# Side-chain changes in an antibody Fv against a DUF1844 protein

The target is a DUF1844 domain-containing protein from the bacterial candidate phyla, and the sequence used here may be just one domain of it. The site is mostly helical, with a stretch rich in charged side chains next to a hydrophobic patch.

Target sequence: MGEPEQERTDESSAGPFSALVLMLGTTALVHLGAAPDPGSGETKVNLGQAKQVIDLLEVLQVKTAGNLTAAESRMLDDLLFDLRMRYLEAGKRA

Starting Fv: VH: EVQLVQSGAEVKKPGESLKISCKGSGYSFTPAYIGWVRQMPGKGLEWMGDINFDNLNAYYSEKFKVQVTISADKSISTAYLQWSSLKASDTAMYYCARTYGERLSLLAYWGQGTLVTVSS VL: DIVMTQTPLSLSVTPGQPASISCRSSQSLDPLFFGTYLHWYLQKPGQSPQLLIYEASNRFEGVPDRFSGSGSGTDFTLKISRVEAEDVGVYYCMQGLKIPLTFGQGTKVEIK

Predicted complex (target, then binder):
């Protein structure tokens, strides 16, 4: 459970765990219609897929409990909170 | 309407313990983060830490991490800030604040403040 | 920690005149797809802080349209188009991107 220090870019100071969380979070945002699909460039809501990615993040939170830095734990908490709220709001429209 | 009501002013001596409270009302109190913000006399605002009401994870500013404990009781929509041994330097106004909707780390609703005075 | 620097720290304004407050962060506040993590608060004398502007430019409910926010990255501005007596107090910017959440030093706005 290391925190790598790299001199690549300003955002690359985040470790591999944070990068994984961000990747999954972005995928969920795409399915929630909050970001464009990187392949098609279109914005489309797919609640089933969004739920699946949110569930993956929840499993990740449980499986990593007790093994994250405060910053990593907070990032995951913040992301899940925001995605769940967006999921509920998107469900009102779907 | 969302309201945060804090416990009343406290006058304490160094070394005493203290637990102050922040009770929320409103249908959407959970899920939310409830944060604690210190304002020393004549000074600005300092975030001390917060608690996620959904999973009860607490997060702290490193400055306050060993000095206070943040906790909550979901069944009564109440967050707590607690010292095991107060110091005179803990004399300050303490505010609680909660998030707005899906905007984490946005302190939208604030309590009235709890003045804590620690003196011999 | 992300350092938030406000200028000016004190501002004395003739009623009806504009006021402008700058906030600069030590790191970019919009690196995520979730928006800009810069918020503005007003603490009127003897009162709790109140939210004015969230995510750099969105007015909170009940905030008069004479308040506006702008900026991105590390450089943000709060503007009051016509300062009124009820606008006196201390204005704070806050970043919500990384813990510890941090405030600027505050800008005291007074009527002269």
């Amino acid at each position: 459970m290391g925190e790598p220090e790299q001199e690549r870019t300003d955002e690359s100071s985040a470790g591999p765990f944070s990068a994984l969380v961000l990747m999954l979070g972005t995928t969920a945002l795409v399915h929630l219609g909050a970001a464009p699909d990187p392949g098609s460039g279109e914005t489309k809501v797919n609640l089933g897929q969004a739920k699946q990615v949110i569930d993956l993040l929840e499993v990740l939170q449980v499986k990593t409990a007790g093994n994250l830095t405060a910053a990593e734990s907070r990032m995951l908490d913040d992301l899940l909170f925001d995605l769940r709220m967006r999921y509920l709001e998107a469900g009102k429209r779907a | 309407e969302v309201q945060l009501v804090q416990s009343g002013a406290e006058v304490k001596k160094p070394g005493e313990s203290l637990k102050i409270s922040c009770k929320g009302s409103g249908y959407s109190f959970t899920p939310a983060y409830i944060g604690w913000v210190r304002q020393m006399p004549g000074k600005g605002l300092e975030w001390m830490g917060d608690i996620n009401f959904d999973n009860l994870n607490a997060y702290y500013s490193e400055k306050f991490k060993v000095q206070v404990t943040i906790s909550a009781d979901k069944s009564i929509s109440t967050a707590y800030l607690q010292w095991s041994s107060l110091k005179a330097s803990d004399t300050a106004m303490y505010y609680c604040a909660r998030t707005y909707g899906e905007r984490l780390s946005l302190l939208a609703y604030w309590g009235q403040g709890t003045l804590v005075t620690v003196s011999s | 920690d992300i350092v938030m620097t406000q200028t000016p720290l004190s501002l004395s304004v003739t009623p009806g005149q504009p006021a402008s407050i700058s906030c600069r962060s030590s790191q970019s506040l919009d690196p995520l797809f979730f928006g800009t993590y810069l918020h503005w608060y007003l603490q009127k004398p003897g009162q709790s802080p109140q939210l004015l502007i969230y995510e750099a430019s969105n007015r909170f409910e009940g905030v008069p349209d004479r308040f506006s926010g702008s900026g991105s990255g590390t450089d943000f501005t709060l503007k009051i188009s016509r300062v009124e007596a009820e606008d006196v107090g201390v204005y704070y910017c806050m970043q919500g991107l990384k813990i510890p959440l941090t405030f600027g030093q505050g800008t005291k706005v007074e009527i002269k």

Binder residues carry H: for the heavy chain or L: for the light chain, and target residues have no prefix. Numbering is sequential along each chain and follows no antibody scheme. Nothing here has been assayed, so every structure and every effect on binding is a model's prediction.

At the start, the heavy chain covers the charged stretch. H:D50 and H:D54 form salt bridges with R74 and R84, respectively, while H:N55, H:N57 and H:Y59 hydrogen-bond to D77, and H:P31 and H:Y33 rest against F81. From the light chain, L:F33 lies on T26 and L:F34 on L29 and L79. Each mutant is made from the current lead and compared with it.

## 1. H:E102G

Predicted binding affinity following H:E102G turns out higher. The glutamate in CDR-H3 packs against M85, whereas glycine only grazes F81, D82 and M85, and L:F33 loses its contact with T26. Added contact clearly doesn't explain the gain. It may come from removing a negative charge near D82, or from freeing the loop's backbone. This mutant becomes the current lead.

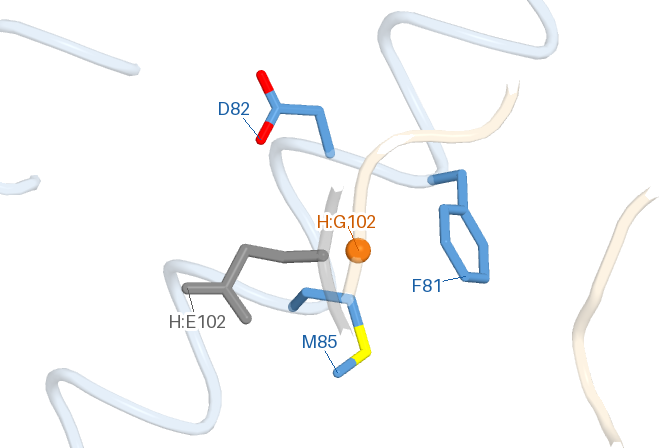
H:E102G beside F81, D82 and M85, with the old side chain in gray, the new residue in orange and target residues in blue. The close-ups each come from a single predicted structure, whose polar contacts are dashed; the description keeps to bonds found in a majority of the models.

## 2. L:L32Y

Introducing L:L32Y into the binder keeps its predicted affinity for the target about the same. The leucine in CDR-L1 has no steady partner, while tyrosine reaches L22 and packs against it. That extra contact seems to bring little net benefit, and the current lead keeps leucine.

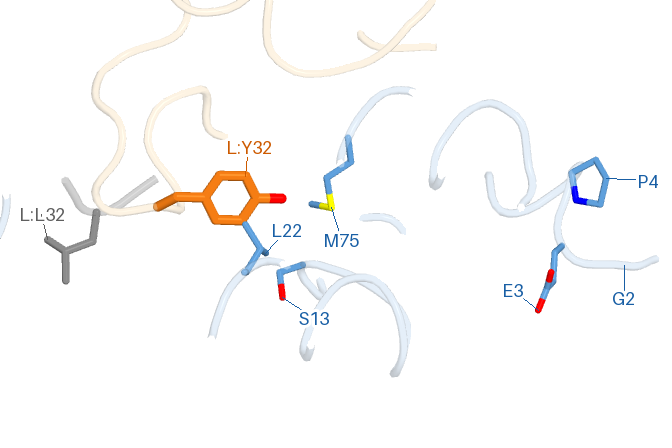
L:L32Y with nearby target residues, including S13, L22 and M75.

## 3. H:Y59K

As a result of H:Y59K, computed affinity decreases sharply. This CDR-H2 tyrosine lies across S73, R74 and D77 and hydrogen-bonds to S73 and D77. With lysine, the model cannot place the Fv reliably, so there are no new contacts to interpret. A positive charge might seem suited to D77, but a flexible lysine probably cannot replace a flat ring with a well-placed hydroxyl. Tyrosine stays.

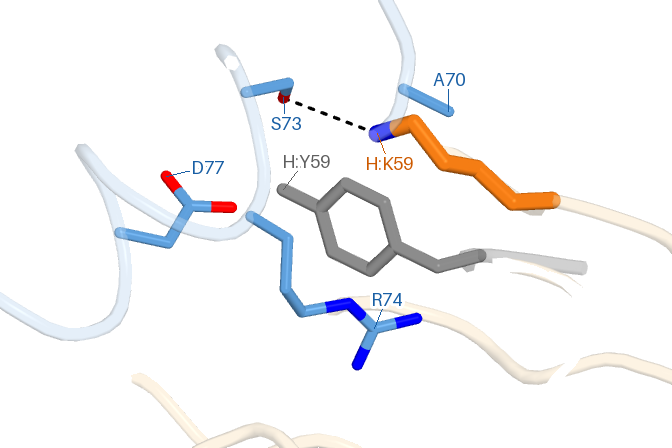
H:Y59K alongside A70, S73, R74 and D77.

## 4. H:L104A

Modelled affinity following H:L104A comes out higher. In the current lead this CDR-H3 leucine packs against D78, and alanine does the same, so the contacts alone don't explain the difference. Plausibly, a methyl group fills the space without crowding the carboxylate or shielding it from water. The change is carried forward.

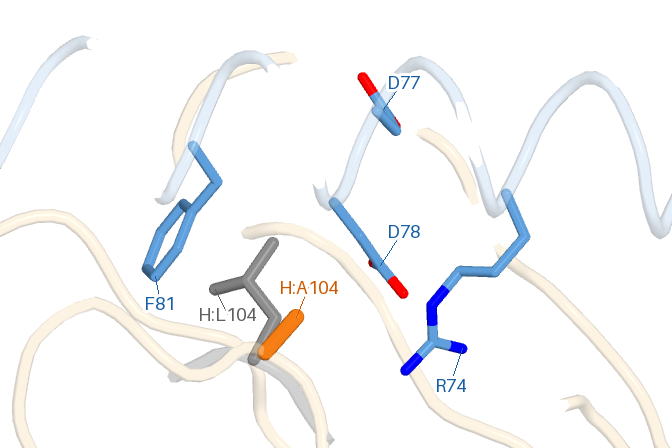
H:L104A with R74, D77, D78 and F81.

## 5. H:N57D

Introducing H:N57D greatly lowers the binder's predicted affinity. The asparagine in CDR-H2 hydrogen-bonds to D77, and the mutant has no dependable binding mode. Aspartate is nearly the same shape, but it replaces a hydrogen-bond donor with a negative charge, which would be expected to repel D77. The current lead keeps asparagine.

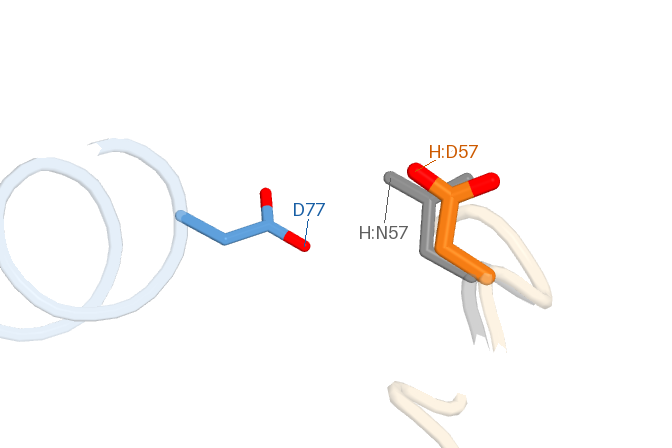
H:N57D near D77, with the mutant overlaid on the current lead's pose.

## 6. L:S28D

With L:S28D, computed affinity holds roughly level. Neither serine nor aspartate at this CDR-L1 position makes a lasting contact with the target, so the added charge presumably stays solvated and matters little. The change is not kept.

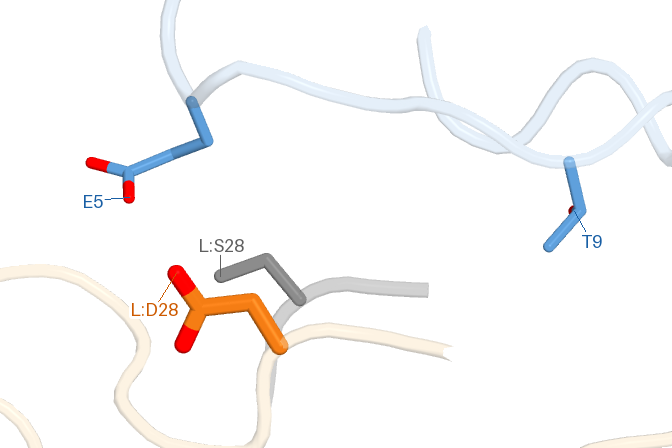
L:S28D with E5 and T9 of the target.

## 7. H:N55D

Predicted affinity following H:N55D turns out far lower. This CDR-H2 asparagine also hydrogen-bonds to D77, and with aspartate the model finds no convincing arrangement of the complex. The likely reason is again that a donor is lost and two carboxylates would face each other. H:N55 stays.

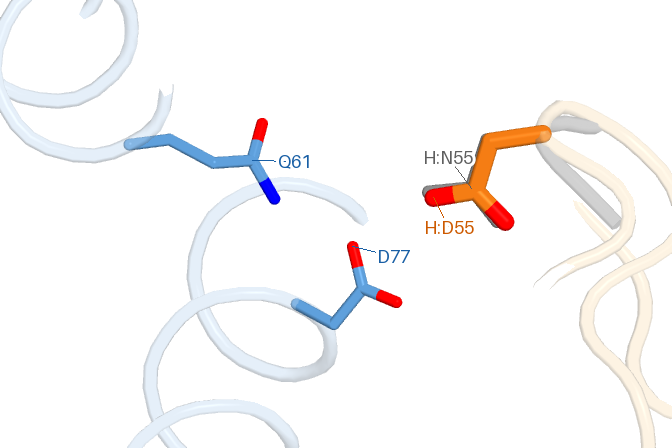
H:N55D near Q61 and D77, with the mutant superimposed on the current lead's pose.

## 8. L:Q27L

Introducing L:Q27L leaves modelled affinity about where it is. The CDR-L1 glutamine only brushes E11, and leucine only brushes R8. Such glancing encounters with the target's N-terminal segment appear to contribute little, whether the side chain is polar or hydrophobic. The current lead is unchanged.

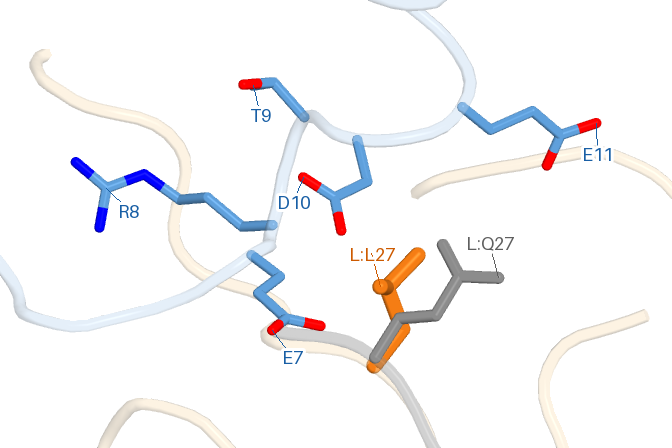
L:Q27L beside the target segment from E7 to E11.

## 9. L:P31L

As a result of L:P31L, predicted affinity increases. Proline at this CDR-L1 position has no stable contact, whereas leucine packs against L22. An aliphatic side chain suits that hydrophobic neighbor, and releasing proline's backbone constraint may also help the loop settle. This mutant becomes the current lead.

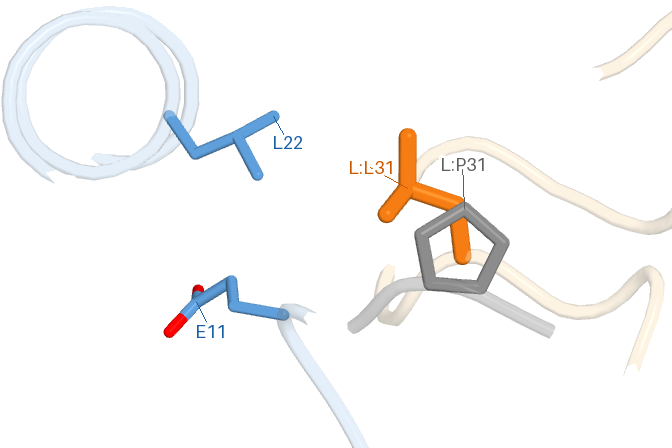
L:P31L with E11 and L22.

## 10. H:N52D

Computed affinity following H:N52D turns out much lower. The CDR-H2 asparagine makes only marginal contact with D77, yet with aspartate the Fv can no longer be placed with confidence. Electrostatic repulsion needs no snug contact, so a carboxylate merely close to D77 may be enough to upset the interface. Asparagine is retained.

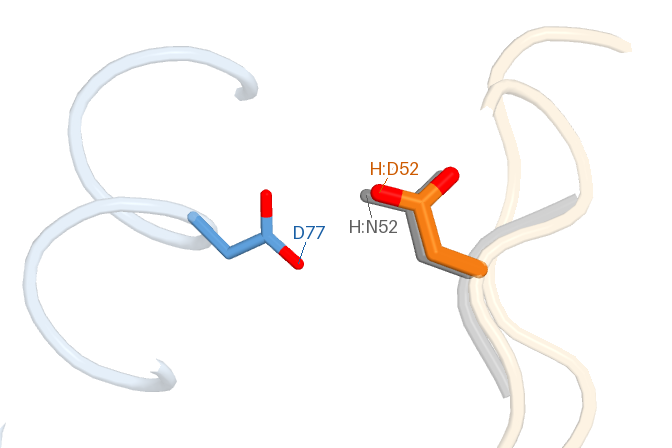
H:N52D near D77, with the mutant laid over the current lead's pose.

## 11. H:Y59E

Introducing H:Y59E lowers predicted affinity by a wide margin. The tyrosine's packing along S73, R74 and D77 disappears, as do its hydrogen bonds to D77 and to the side chain and backbone of S73. Glutamate just skims A70 and R74, and H:N57 also loses its bond to D77. Losing the ring is probably the main cost, perhaps compounded by another acid near D77. The change is dropped.

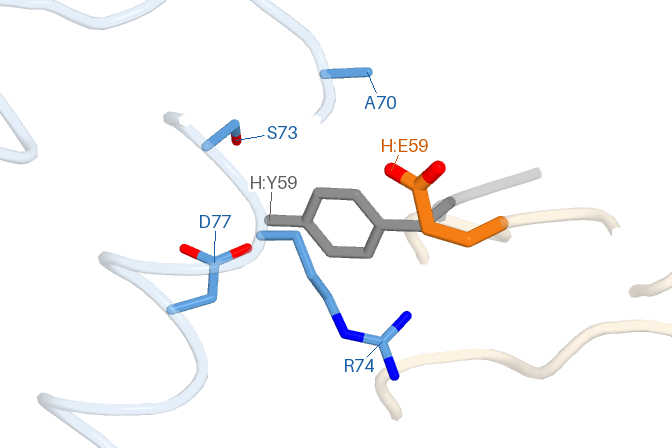
H:Y59E with A70, S73, R74 and D77.

## 12. H:N55R

After H:N55R, modelled affinity essentially holds. In place of the asparagine's hydrogen bond, arginine forms a salt bridge with D77, and it also packs against Q61 and hydrogen-bonds to it. H:Y33 gains a hydrogen bond to D77 as well. The cost of ordering and desolvating a long charged side chain may offset these additions. Taken with H:N55D, this suggests that the position needs a donor, either neutral or positive. The current lead keeps asparagine.

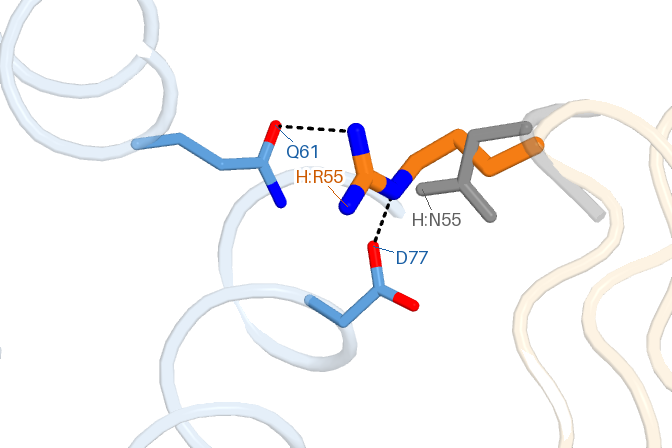
H:N55R with Q61 and D77.

## 13. L:L32V

Predicted affinity following L:L32V is essentially unchanged. Neither leucine nor the smaller valine engages the target consistently. Since tyrosine fares similarly, this CDR-L1 position seems fairly indifferent to side-chain size. Leucine stays.

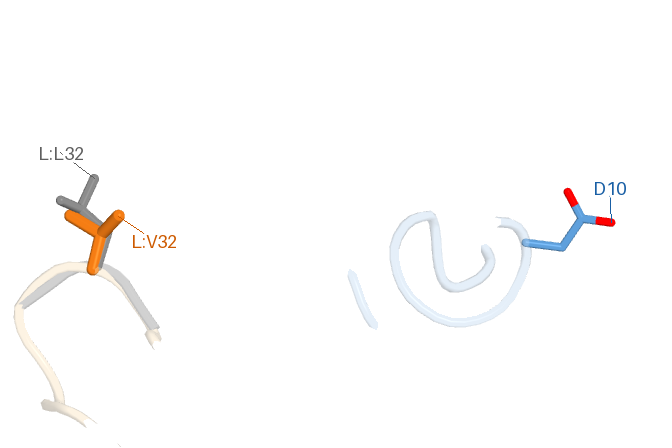
L:L32V with D10 of the target.

## 14. H:Y59R

Introducing H:Y59R into the binder steeply lowers its computed affinity. Where tyrosine packs along S73, R74 and D77 and bonds to S73 and D77, arginine yields no trustworthy pose. It can both stack and donate hydrogen bonds, but apparently that is not enough. With lysine, glutamate and arginine all faring badly, the common cause is probably the loss of tyrosine's fit, whatever the sign of the charge. The current lead stands.

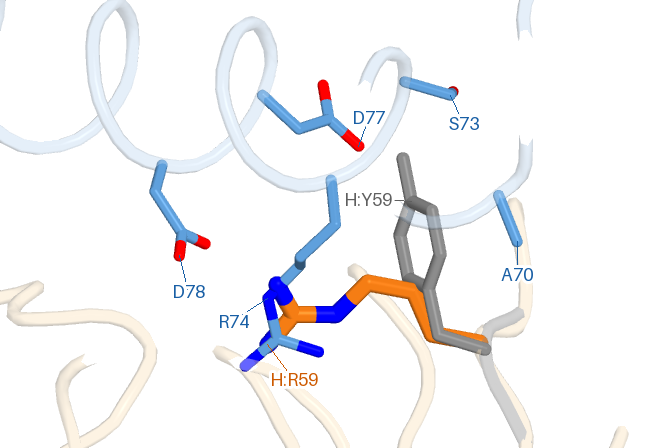
H:Y59R near A70, S73, R74, D77 and D78, with the mutant overlaid on the current lead's pose.

## 15. H:P31M

With H:P31M, expected affinity holds about steady. The CDR-H1 proline rests on F81, while methionine packs farther along the helix, against R84 and M85. This looks like an even trade of one packing surface for another, and proline is kept.

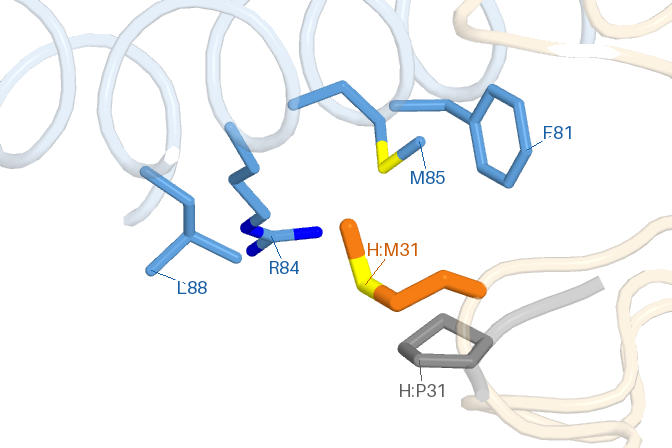
H:P31M with F81, R84, M85 and L88.

## 16. L:L31I

Modelled affinity following L:L31I turns out about the same. Leucine packs against L22, whereas isoleucine only grazes L22 and D10. Because the looser contact has no clear cost, the earlier gain at this CDR-L1 position may owe as much to replacing proline as to close packing on L22. The current lead keeps leucine.

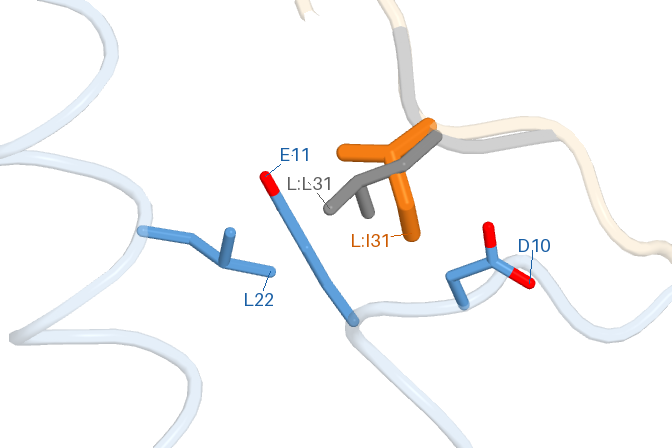
L:L31I with D10, E11 and L22.

## 17. H:T99N

Introducing H:T99N raises the binder's predicted affinity for the target. The threonine in CDR-H3 scarcely reaches F81, while asparagine packs against it. No hydrogen bond from this side chain to the target appears, so the benefit plausibly comes from its slightly longer reach and a flat amide meeting the aromatic ring. The change is kept.

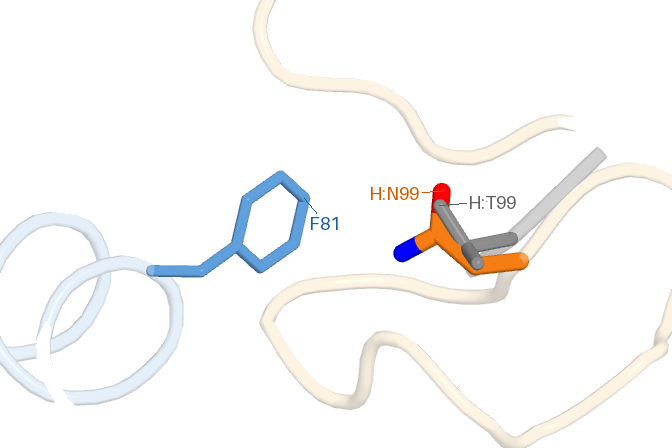
H:T99N beside F81.

## The resulting design

The best design overall carries H:E102G, H:L104A, L:P31L and H:T99N. It is predicted to bind far better than the starting Fv, and its interface is modelled with confidence.

Final Fv: VH: EVQLVQSGAEVKKPGESLKISCKGSGYSFTPAYIGWVRQMPGKGLEWMGDINFDNLNAYYSEKFKVQVTISADKSISTAYLQWSSLKASDTAMYYCARNYGGRASLLAYWGQGTLVTVSS VL: DIVMTQTPLSLSVTPGQPASISCRSSQSLDLLFFGTYLHWYLQKPGQSPQLLIYEASNRFEGVPDRFSGSGSGTDFTLKISRVEAEDVGVYYCMQGLKIPLTFGQGTKVEIK

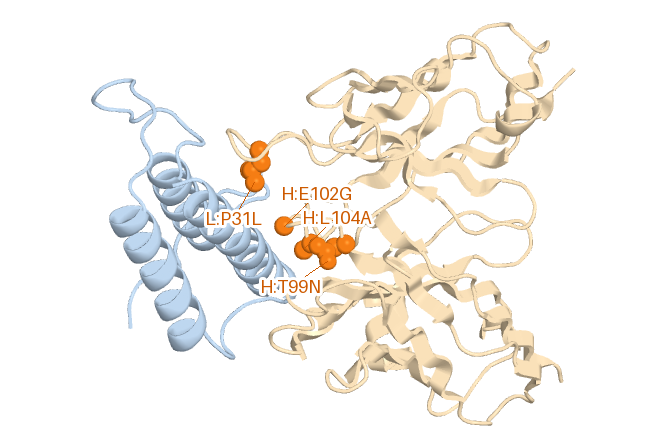
The whole final complex, with the target in pale blue, the binder in pale orange and the side chains that differ from the start as orange spheres.

## What this target wants from a binder

The predictions favor surrounding D77 with hydrogen-bond donors, which in the final model are H:Y33, H:N52, H:N55, H:N57 and H:Y59. Tyrosine is preferred at H:59, where it also packs along the helix. Asparagine suits H:52, H:55 and H:57, and arginine is a comparable alternative at H:55. The neighboring R74 takes a salt bridge from H:D50, a hydrogen bond from H:S105 and packing from L:I99, though no mutant tests those positions.

Around this polar center, the models favor packing against the target's hydrophobic side chains. F81 is covered by H:P31, H:Y33 and H:N99. In CDR-L1, leucine or isoleucine suits L:31 near L22, while the untested L:F33 lies on T26, A35 and P36, and L:F34 on G25, L29, L79 and L83. Where CDR-H3 approaches D78 and D82, small uncharged residues are preferred, with glycine at H:102 and alanine at H:104.

The predictions argue most strongly against aspartate at H:52, H:55 or H:57 and against a charged replacement for H:Y59. The changes tried at L:27, L:28, L:32 and H:31 make little computed difference, even when they create a new contact.